Engineer: The target is a YbjN domain-containing protein from Variovorax. Its site is a sheet face bordered by a helix and loops.

Target sequence: MPSFLFFRKGGLDTDSEDFPGLVSVAAYLKQLSAQEHERKPTDADGFLRELDAVPWSELMAAWLVEQAGPLPALVLCTGDMKVQLGVSGIFHEQLHYYQCTFNREVKKGWFSKETQNLSFEIHAREDVAGLVRQFVQGSFDALADEARRIGQNFVA

Starting minibinder: MTKEELLEYSFAVKKFVREALKDPDDNSEETRRLKEEATKELRKLVRKKAEFFAENGGFFNAFLQ

Backbone model:
């Protein structure tokens, strides 16, 4: 299954007096924002390398200063954008996990569709890697089942 | 939760987190408790943001938040 990645910028680009070092995060966000509208082909290993390269702790610090906007995320998608797996690294103080979303169209009945929209926490990088591999393989039903199973194990 | 309610909630949680972390040299029990509470609230905010994004259509609606 051809797969693509892009970075979703979180929050607004603003300087903050409360968080020193935002200049370096702003420079990284500028580079990633230039890629936001230019998704690129990827495989599972390519996505995972980019996931590890994102400066999640700095992005979380910047996002905490900014009032608006979504969580920053690395997004894996199909060419038609109808199936998406978003991964946000929540690295802040004692928090070290991934907040994930999975979105796709599913058939509700023979003549109708609805969207499936899942939100879940993953604490082990290998579980993220498993979902990324399932996405690239086009195994979306298995991915959704795995995501629900993982989410049940971490409900607080 | 409406977009406006989430923005107000988001602002309040982010302010709480900043206040809890304002003095890194304060090791008092009260400050430690505030940091723990702020961390719990941040996790809830992250979950609500992700849920709102997922429910409202993914990338094309990213700027509606």
């Amino acid at each position: 299954m051809p797969s693509f990645l892009f970075f979703r910028k979180g929050g607004l680009d603003t300087d903050s007096e409360d968080f020193p070092g935002l200049v370096s995060v702003a420079a990284y966000l500028k580079q990633l924002s230039a890629q936001e509208h230019e998704r690129k082909p990827t495989d599972a290993d390519g996505f995972l390398r980019e996931l590890d390269a994102v400066p999640w702790s700095e992005l979380m610090a910047a996002w905490l200063v900014e009032q608006a906007g979504p969580l920053p995320a690395l997004v894996l998608c199909t060419g038609d954008m109808k199936v998406q797996l978003g991964v946000s690294g929540i690295f802040h103080e004692q928090l070290h996990y991934y907040q994930c979303t999975f979105n796709r169209e599913v058939k509700k009945g023979w003549f109708s569709k609805e969207t499936q929209n899942l939100s879940f926490e993953i604490h082990a990088r290998e579980d993220v890697a498993g979902l990324v591999r399932q996405f690239v393989q086009g195994s979306f039903d298995a991915l959704a089942d795995e995501a629900r199973r993982i989410g049940q194990n971490f409900v607080a | 939760m409406t977009k406006e309610e989430l923005l107000e909630y988001s602002f309040a949680v982010k302010k709480f987190v900043r206040e809890a972390l304002k003095d890194p040299d304060d090791n008092s029990e009260e400050t430690r408790r505030l940091k723990e509470e702020a961390t719990k609230e941040l996790r809830k905010l992250v979950r609500k943001k992700a849920e709102f994004f997922a429910e409202n259509g993914g990338f094309f609606n990213a700027f509606l938040q």

Analyst: Every structure and outcome here is a computed prediction, not a measurement. Mutations are always in the binder, and the partners they touch are target residues.

Engineer: Binder Leu21 rests against target Glu93, and Leu45 against Trp63. What do p.Leu21Ile and p.Leu45Gln do?

Analyst: This mutant underperforms the start by far in silico. The pose shifts and both new residues only graze their partners. Polar glutamine may cover the tryptophan poorly.

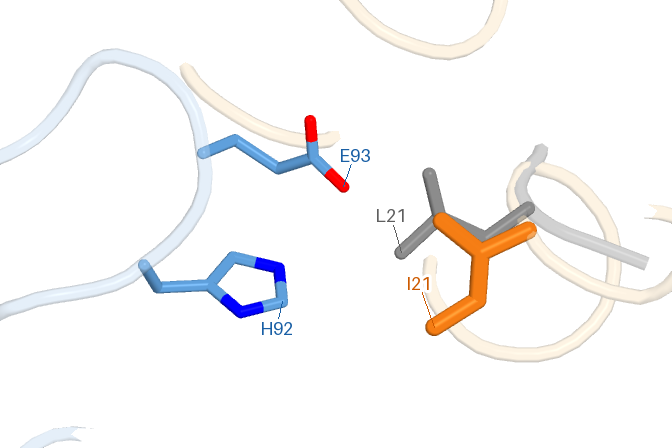
Binder p.Leu21Ile near target His92 and Glu93, with the old side chain gray, the new orange and target residues blue. In every panel, a dashed line is a polar contact in that particular model; a bond that most other predictions lack is treated as absent in the text.

Engineer: And p.Leu7Asp, p.Leu42Ala and p.Ala50Leu? Leu7 skims target Gln67 and Ala68; Leu42 contacts Leu64, His92 and Leu95; Ala50 meets Gln99.

Analyst: They underperform the start badly in silico. No reliable placement emerges, so contacts cannot explain why.

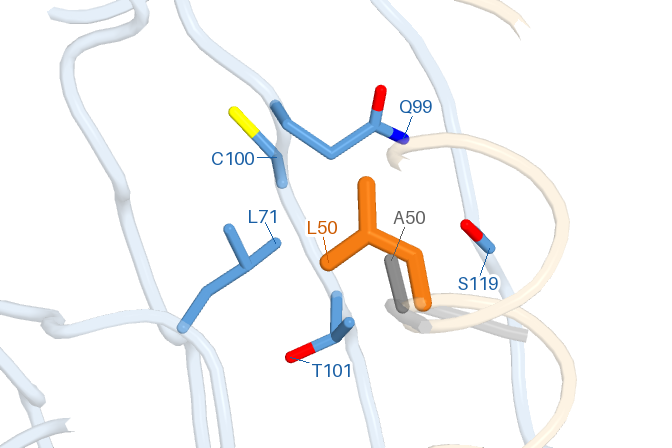
Binder p.Ala50Leu, overlaid on the earlier pose, near target Gln99 and Thr101.

Engineer: What about p.Leu21Phe, beside target Glu93, with p.Glu51Gln, where glutamate grazes Ser119?

Analyst: The pair outperforms the start in silico and becomes the running best. Phe21 reaches target His92 as well as Glu93, and Gln51 meets Val155. Broader packing at either position could be responsible.

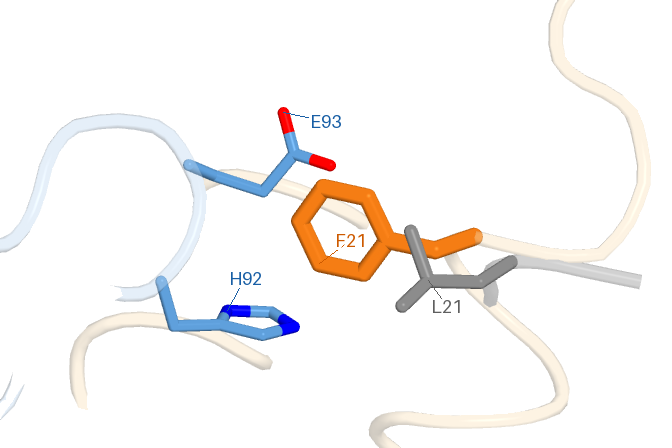
Binder p.Leu21Phe beside target His92 and Glu93.

Engineer: On that background, take p.Val46Phe, p.Gln51Phe and p.Phe59Thr. Val46 touches target Leu71, Ile90 and Gln99; Gln51 touches Val155; Phe59 touches Phe6, Met81 and Gln84.

Analyst: In silico, this underperforms the running best. Phe46 adds target Met60 and Trp63 and Phe51 keeps Val155, but Thr59 has no steady partner. The pose shifts, and binder Leu42 leaves His92 and Leu95. Crowding at 46 or lost packing at 59 may be the cost.

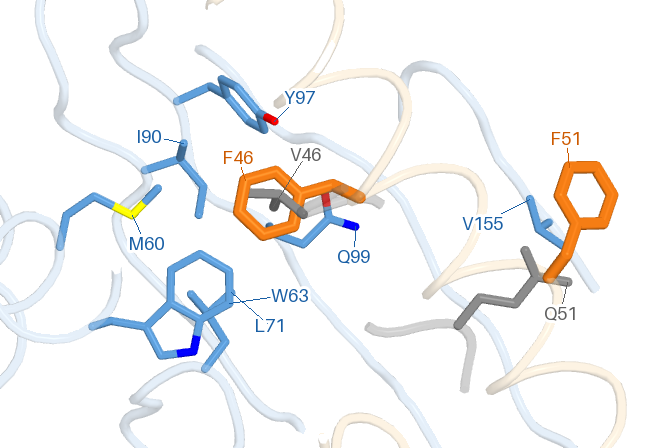
Binder p.Val46Phe and p.Gln51Phe with target Trp63, Ile90 and Val155.

Engineer: At the same Val46 and Gln51 contacts, how do p.Val46Gln and p.Gln51Tyr fare?

Analyst: They underperform heavily in silico. In a shifted pose, Tyr51 retains target Val155, but Gln46 keeps only Gln99. The nonpolar Leu71 and Ile90 probably suit valine better than an amide.

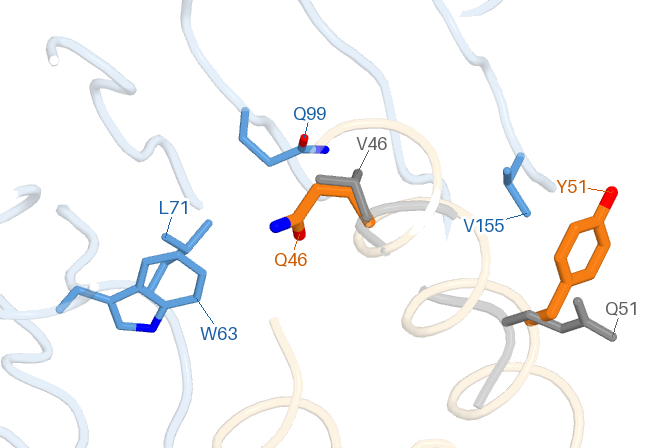
Binder p.Val46Gln and p.Gln51Tyr near target Gln99 and Val155, old binder overlaid on the new pose.

Engineer: Consider p.Ser10His, p.Arg47Asn and p.Gln65Trp. Ser10 lacks a steady partner, Arg47 salt-bridges target Glu121 and touches Asn153, and Gln65 meets Pro70.

Analyst: This mutant underperforms in silico. The pose shifts: His10 hydrogen-bonds to the target backbone, Asn47 to Gln99 and Glu121, and Trp65 lies against Gly21, Leu22 and Val25. These may not repay the lost charge pairing.

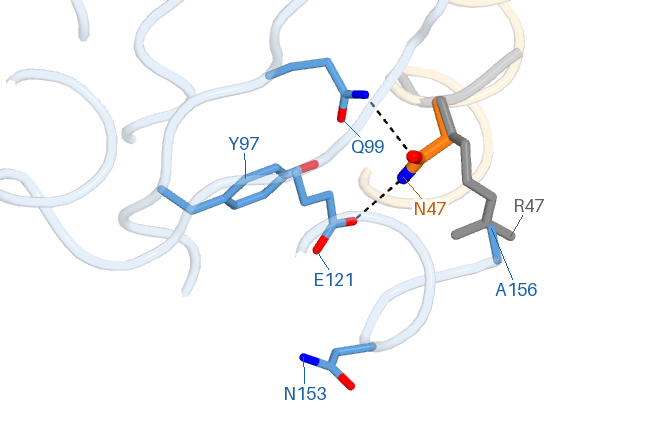
Binder p.Arg47Asn near target Gln99 and Glu121.

Engineer: Gln51 sits on target Val155, and Phe53 on Arg8. What of p.Gln51Lys with p.Phe53Trp?

Analyst: It roughly ties the running best in silico and is not kept. Trp53 adds target Pro70 while Lys51 loosens from Val155, perhaps an even trade.

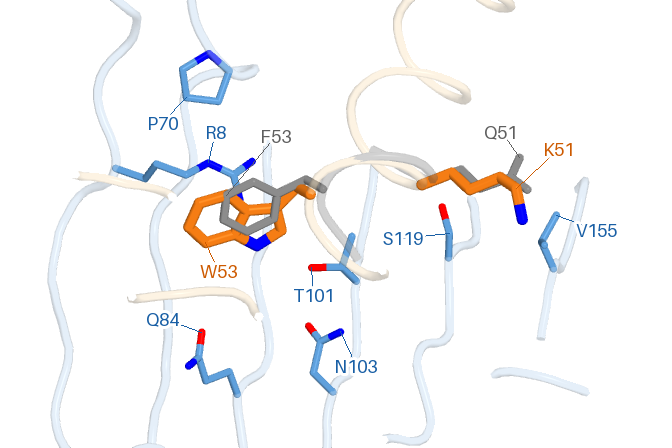
Binder p.Phe53Trp and p.Gln51Lys with target Arg8, Pro70 and Val155.

Engineer: And p.Lys14Trp with p.Phe60Asn? Lys14 lies along target Trp63 and Leu64, hydrogen-bonding to the Trp63 and Glu66 backbone, while Phe60 brushes Leu29.

Analyst: They underperform by a wide margin in silico. Trp14 contacts target Leu64, Val65 and Gln67 without those bonds, Asn60 has no stable partner, and the pose moves. A slender hydrogen-bond donor probably fits position 14 better.

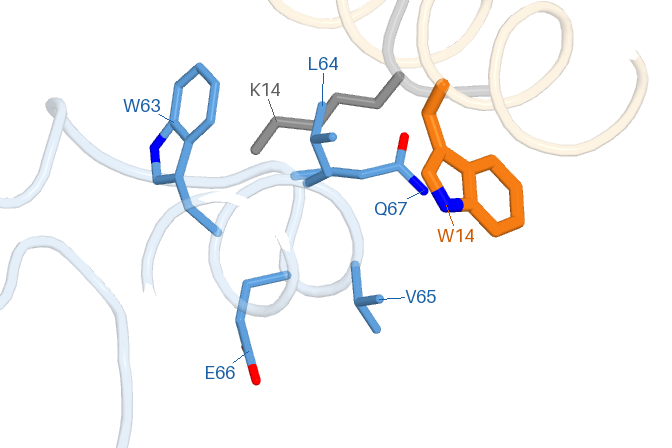
Binder p.Lys14Trp beside target Trp63 through Gln67.

Engineer: Suppose that lysine changes through p.Lys14Gln, alongside p.Glu55Phe and p.Phe63Tyr. Glu55 grazes target Asn117, and Phe63 touches Val25.

Analyst: The result is about level in silico, so the running best stays. Gln14 preserves both backbone bonds, which may explain the tolerance. Phe55 covers target Asn117, Val155 and Ala156, while Tyr63 loses steady contact.

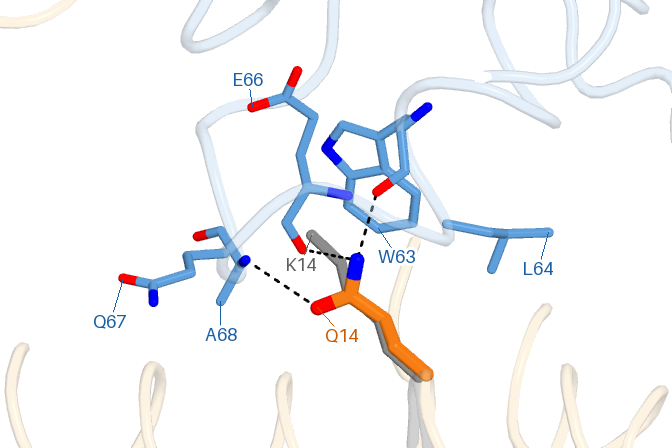
Binder p.Lys14Gln near target Trp63 and Glu66.

Engineer: What about p.Leu45Ile and p.Phe63Met, where the old residues meet target Trp63 and Val25 respectively?

Analyst: Little changes in silico, and neither is kept. Ile45 still covers the tryptophan. Met63 has no steady partner, suggesting the Val25 contact matters little.

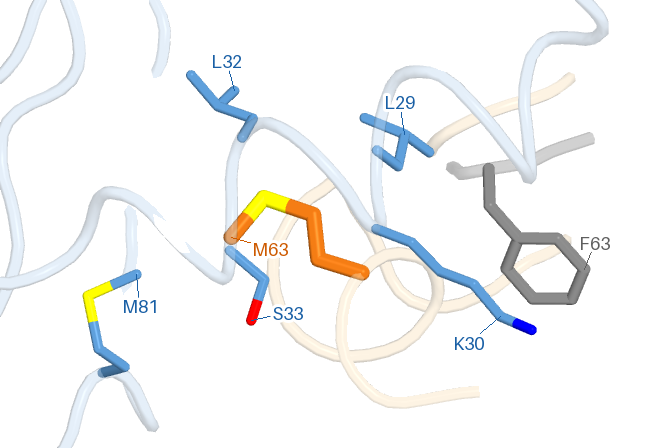
Binder p.Phe63Met near target Leu29 and Met81, old binder overlaid on the new pose.

Engineer: How about p.Arg18Leu, p.Phe53Tyr and p.Phe60Leu? Arg18 bonds to the target's Leu64 backbone and touches Val65, Phe53 meets Arg8, and Phe60 skims Leu29.

Analyst: This mutant outperforms in silico, and all three mutations join the running best. Leu18 packs against target Leu64 and Val65. Tyr53 contacts Pro70 and Leu71, hydrogen-bonding to the latter's backbone, and Leu60 settles against Phe6, Met81 and Gln84. Nonpolar packing and the added hydroxyl plausibly help, though their shares are unknown.

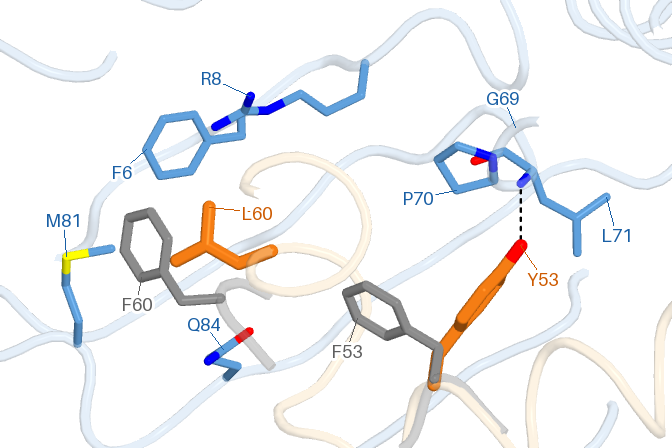
Binder p.Phe60Leu and p.Phe53Tyr near target Phe6, Leu71 and Met81, old binder overlaid on the new pose.

Engineer: From there, take p.Arg47Ala, p.Lys49Tyr and p.Ala50Met. Arg47 pairs with target Glu121, Lys49 lies on Trp63 and Leu71, and Ala50 on Gln99.

Analyst: The combination underperforms in silico. Tyr49 adds target Pro70 and Met50 adds Leu71 and Thr101, but Ala47 cannot form the salt bridge. That loss, or bulk at 50, may outweigh the gains.

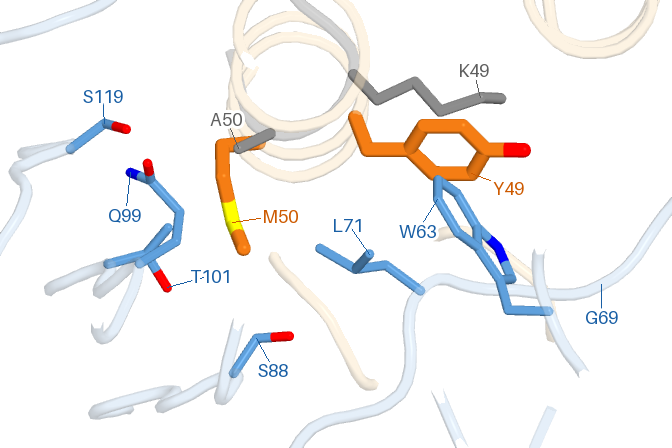
Binder p.Ala50Met and p.Lys49Tyr with target Trp63, Leu71 and Gln99.

Engineer: What if p.Lys49Tyr comes with p.Phe11Arg and p.Thr39Ser? Phe11 touches target Gln67, and Thr39 touches Leu95.

Analyst: In silico it about matches the running best, which stays. Arg11 hydrogen-bonds to target Gln67, Ser39 meets Gln94 and Leu95, and Tyr49 keeps Trp63 and Leu71. The tyrosine therefore seems an unlikely cause of the previous drop.

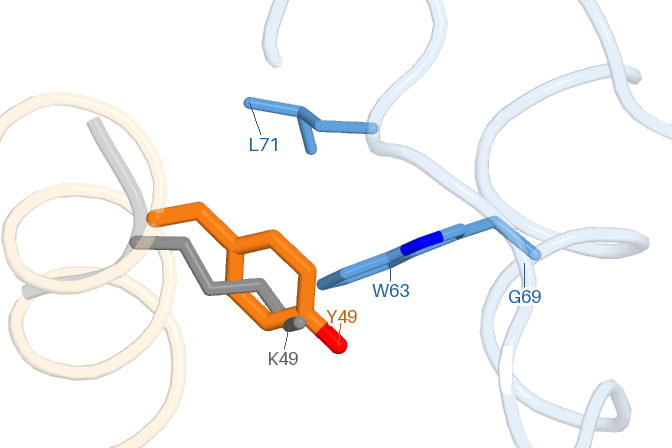
Binder p.Lys49Tyr beside target Trp63, Gly69 and Leu71.

Engineer: And p.Arg43Ile with p.Leu60Ile? Arg43 lies on target Leu95 and Tyr97, salt-bridges Glu121 and hydrogen-bonds to His123 and Gln152. Leu60 contacts Phe6, Met81 and Gln84.

Analyst: They come out about even in silico and are not adopted. Ile43 keeps only target Leu95, while Ile60 meets Leu5, Phe7, Val75, Cys77 and Gln84. Either the arginine's network is dispensable or the new packing offsets its loss.

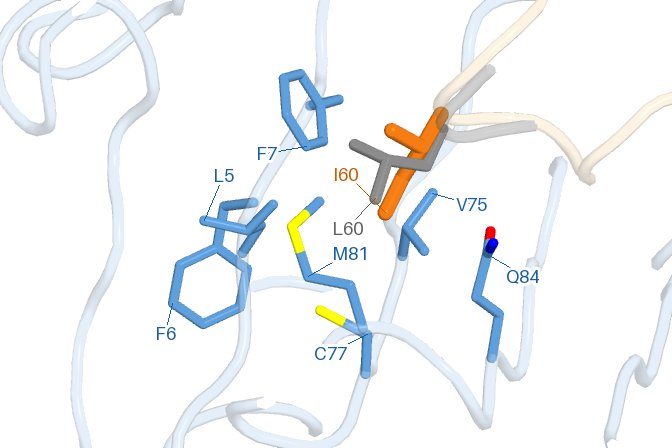
Binder p.Leu60Ile among target Leu5, Phe7, Val75 and Cys77.

Engineer: Val17 rests on target Leu64, and Phe63 now on Arg8 and Pro70. What follows from p.Val17His and p.Phe63Glu?

Analyst: The mutant underperforms severely in silico. It adopts a different pose, with His17 just reaching target Thr101 and Ser119, and Glu63 grazing Phe154. Polar replacements probably undermine the original packing.

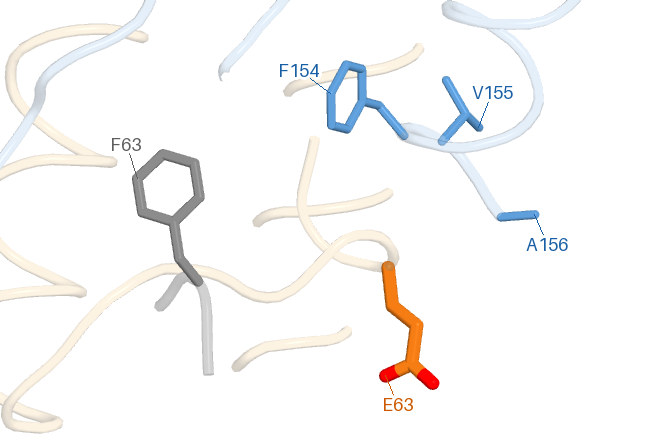
Binder p.Phe63Glu near target Phe154, old binder overlaid on the new pose.

Engineer: How do p.Leu42Gln and p.Arg47His fare? Leu42 contacts target His92 and Leu95, and Arg47 pairs with Glu121.

Analyst: In silico they underperform greatly. The pose shifts, Gln42 retains only Leu95, and His47 makes no salt bridge. Losing hydrophobic cover and charge pairing could both contribute.

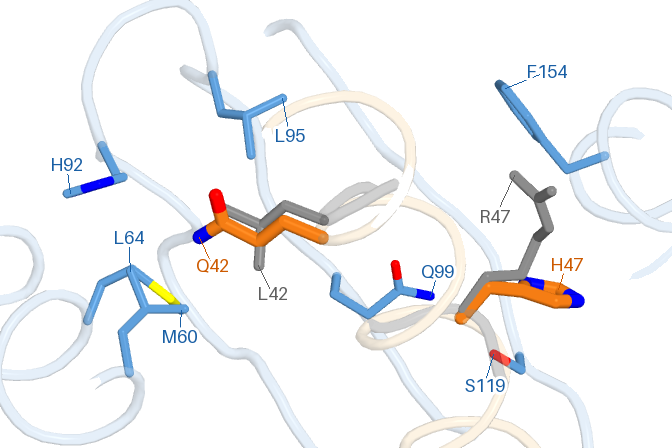
Binder p.Leu42Gln and p.Arg47His with target His92, Leu95 and Gln99.

Engineer: What about p.Phe11Arg, p.Asn27Asp and p.Lys49Met? Phe11 meets target Gln67, Asn27 has no steady partner, and Lys49 lies on Trp63 and Leu71.

Analyst: Performance is essentially unchanged in silico, so none is kept. Arg11 only brushes Gln67, Asp27 stays unengaged, and Met49 keeps both partners, suggesting that packing matters more than charge there.

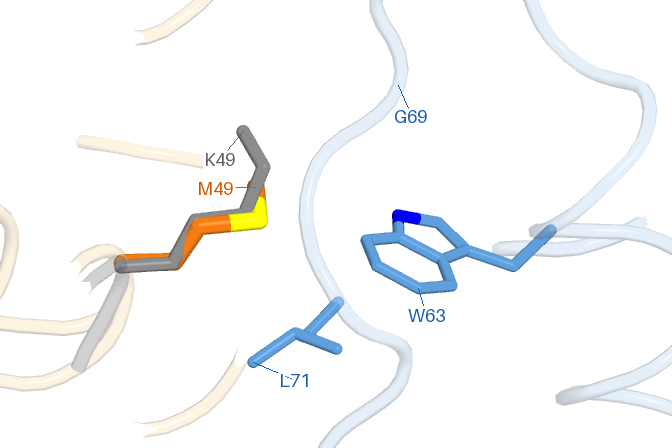
Binder p.Lys49Met beside target Trp63 and Leu71.

Engineer: Which design ranks highest overall?

Analyst: The one carrying p.Arg18Leu, p.Leu21Phe, p.Glu51Gln, p.Phe53Tyr and p.Phe60Leu. It far outperforms the start in silico, with a confidently predicted interface.

Its sequence: MTKEELLEYSFAVKKFVLEAFKDPDDNSEETRRLKEEATKELRKLVRKKAQFYAENGGFLNAFLQ

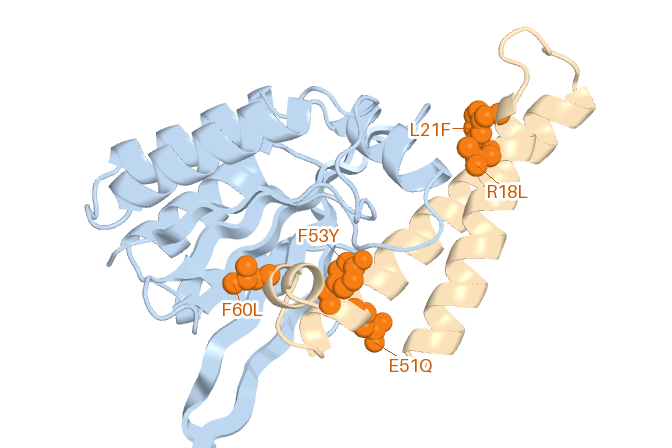
The final complex, target pale blue and binder pale orange, with side chains that differ from the start as orange spheres.

Engineer: What does this target want from a binder?

Analyst: The mutations come in groups, so individual preferences are inferences. On the binder's second helix, the predictions favor aliphatic residues at 42, 45 and 46 against target Leu95, Trp63 and Ile90, a small residue at 50, Arg47 paired with target Glu121, and Tyr53 bonding to the Leu71 backbone.

On the first helix, they favor a slender donor at 14 and nonpolar residues at 17 and 18 around target Leu64, with phenylalanine at 21 against His92. On the third, they favor hydrophobic residues at 59, 60 and 63. Binder positions 11, 39 and 49 appear tolerant.

They disfavor polar residues at 17, 42, 45 and 46, bulky rings at 14 or 46, and giving up the Arg47 salt bridge.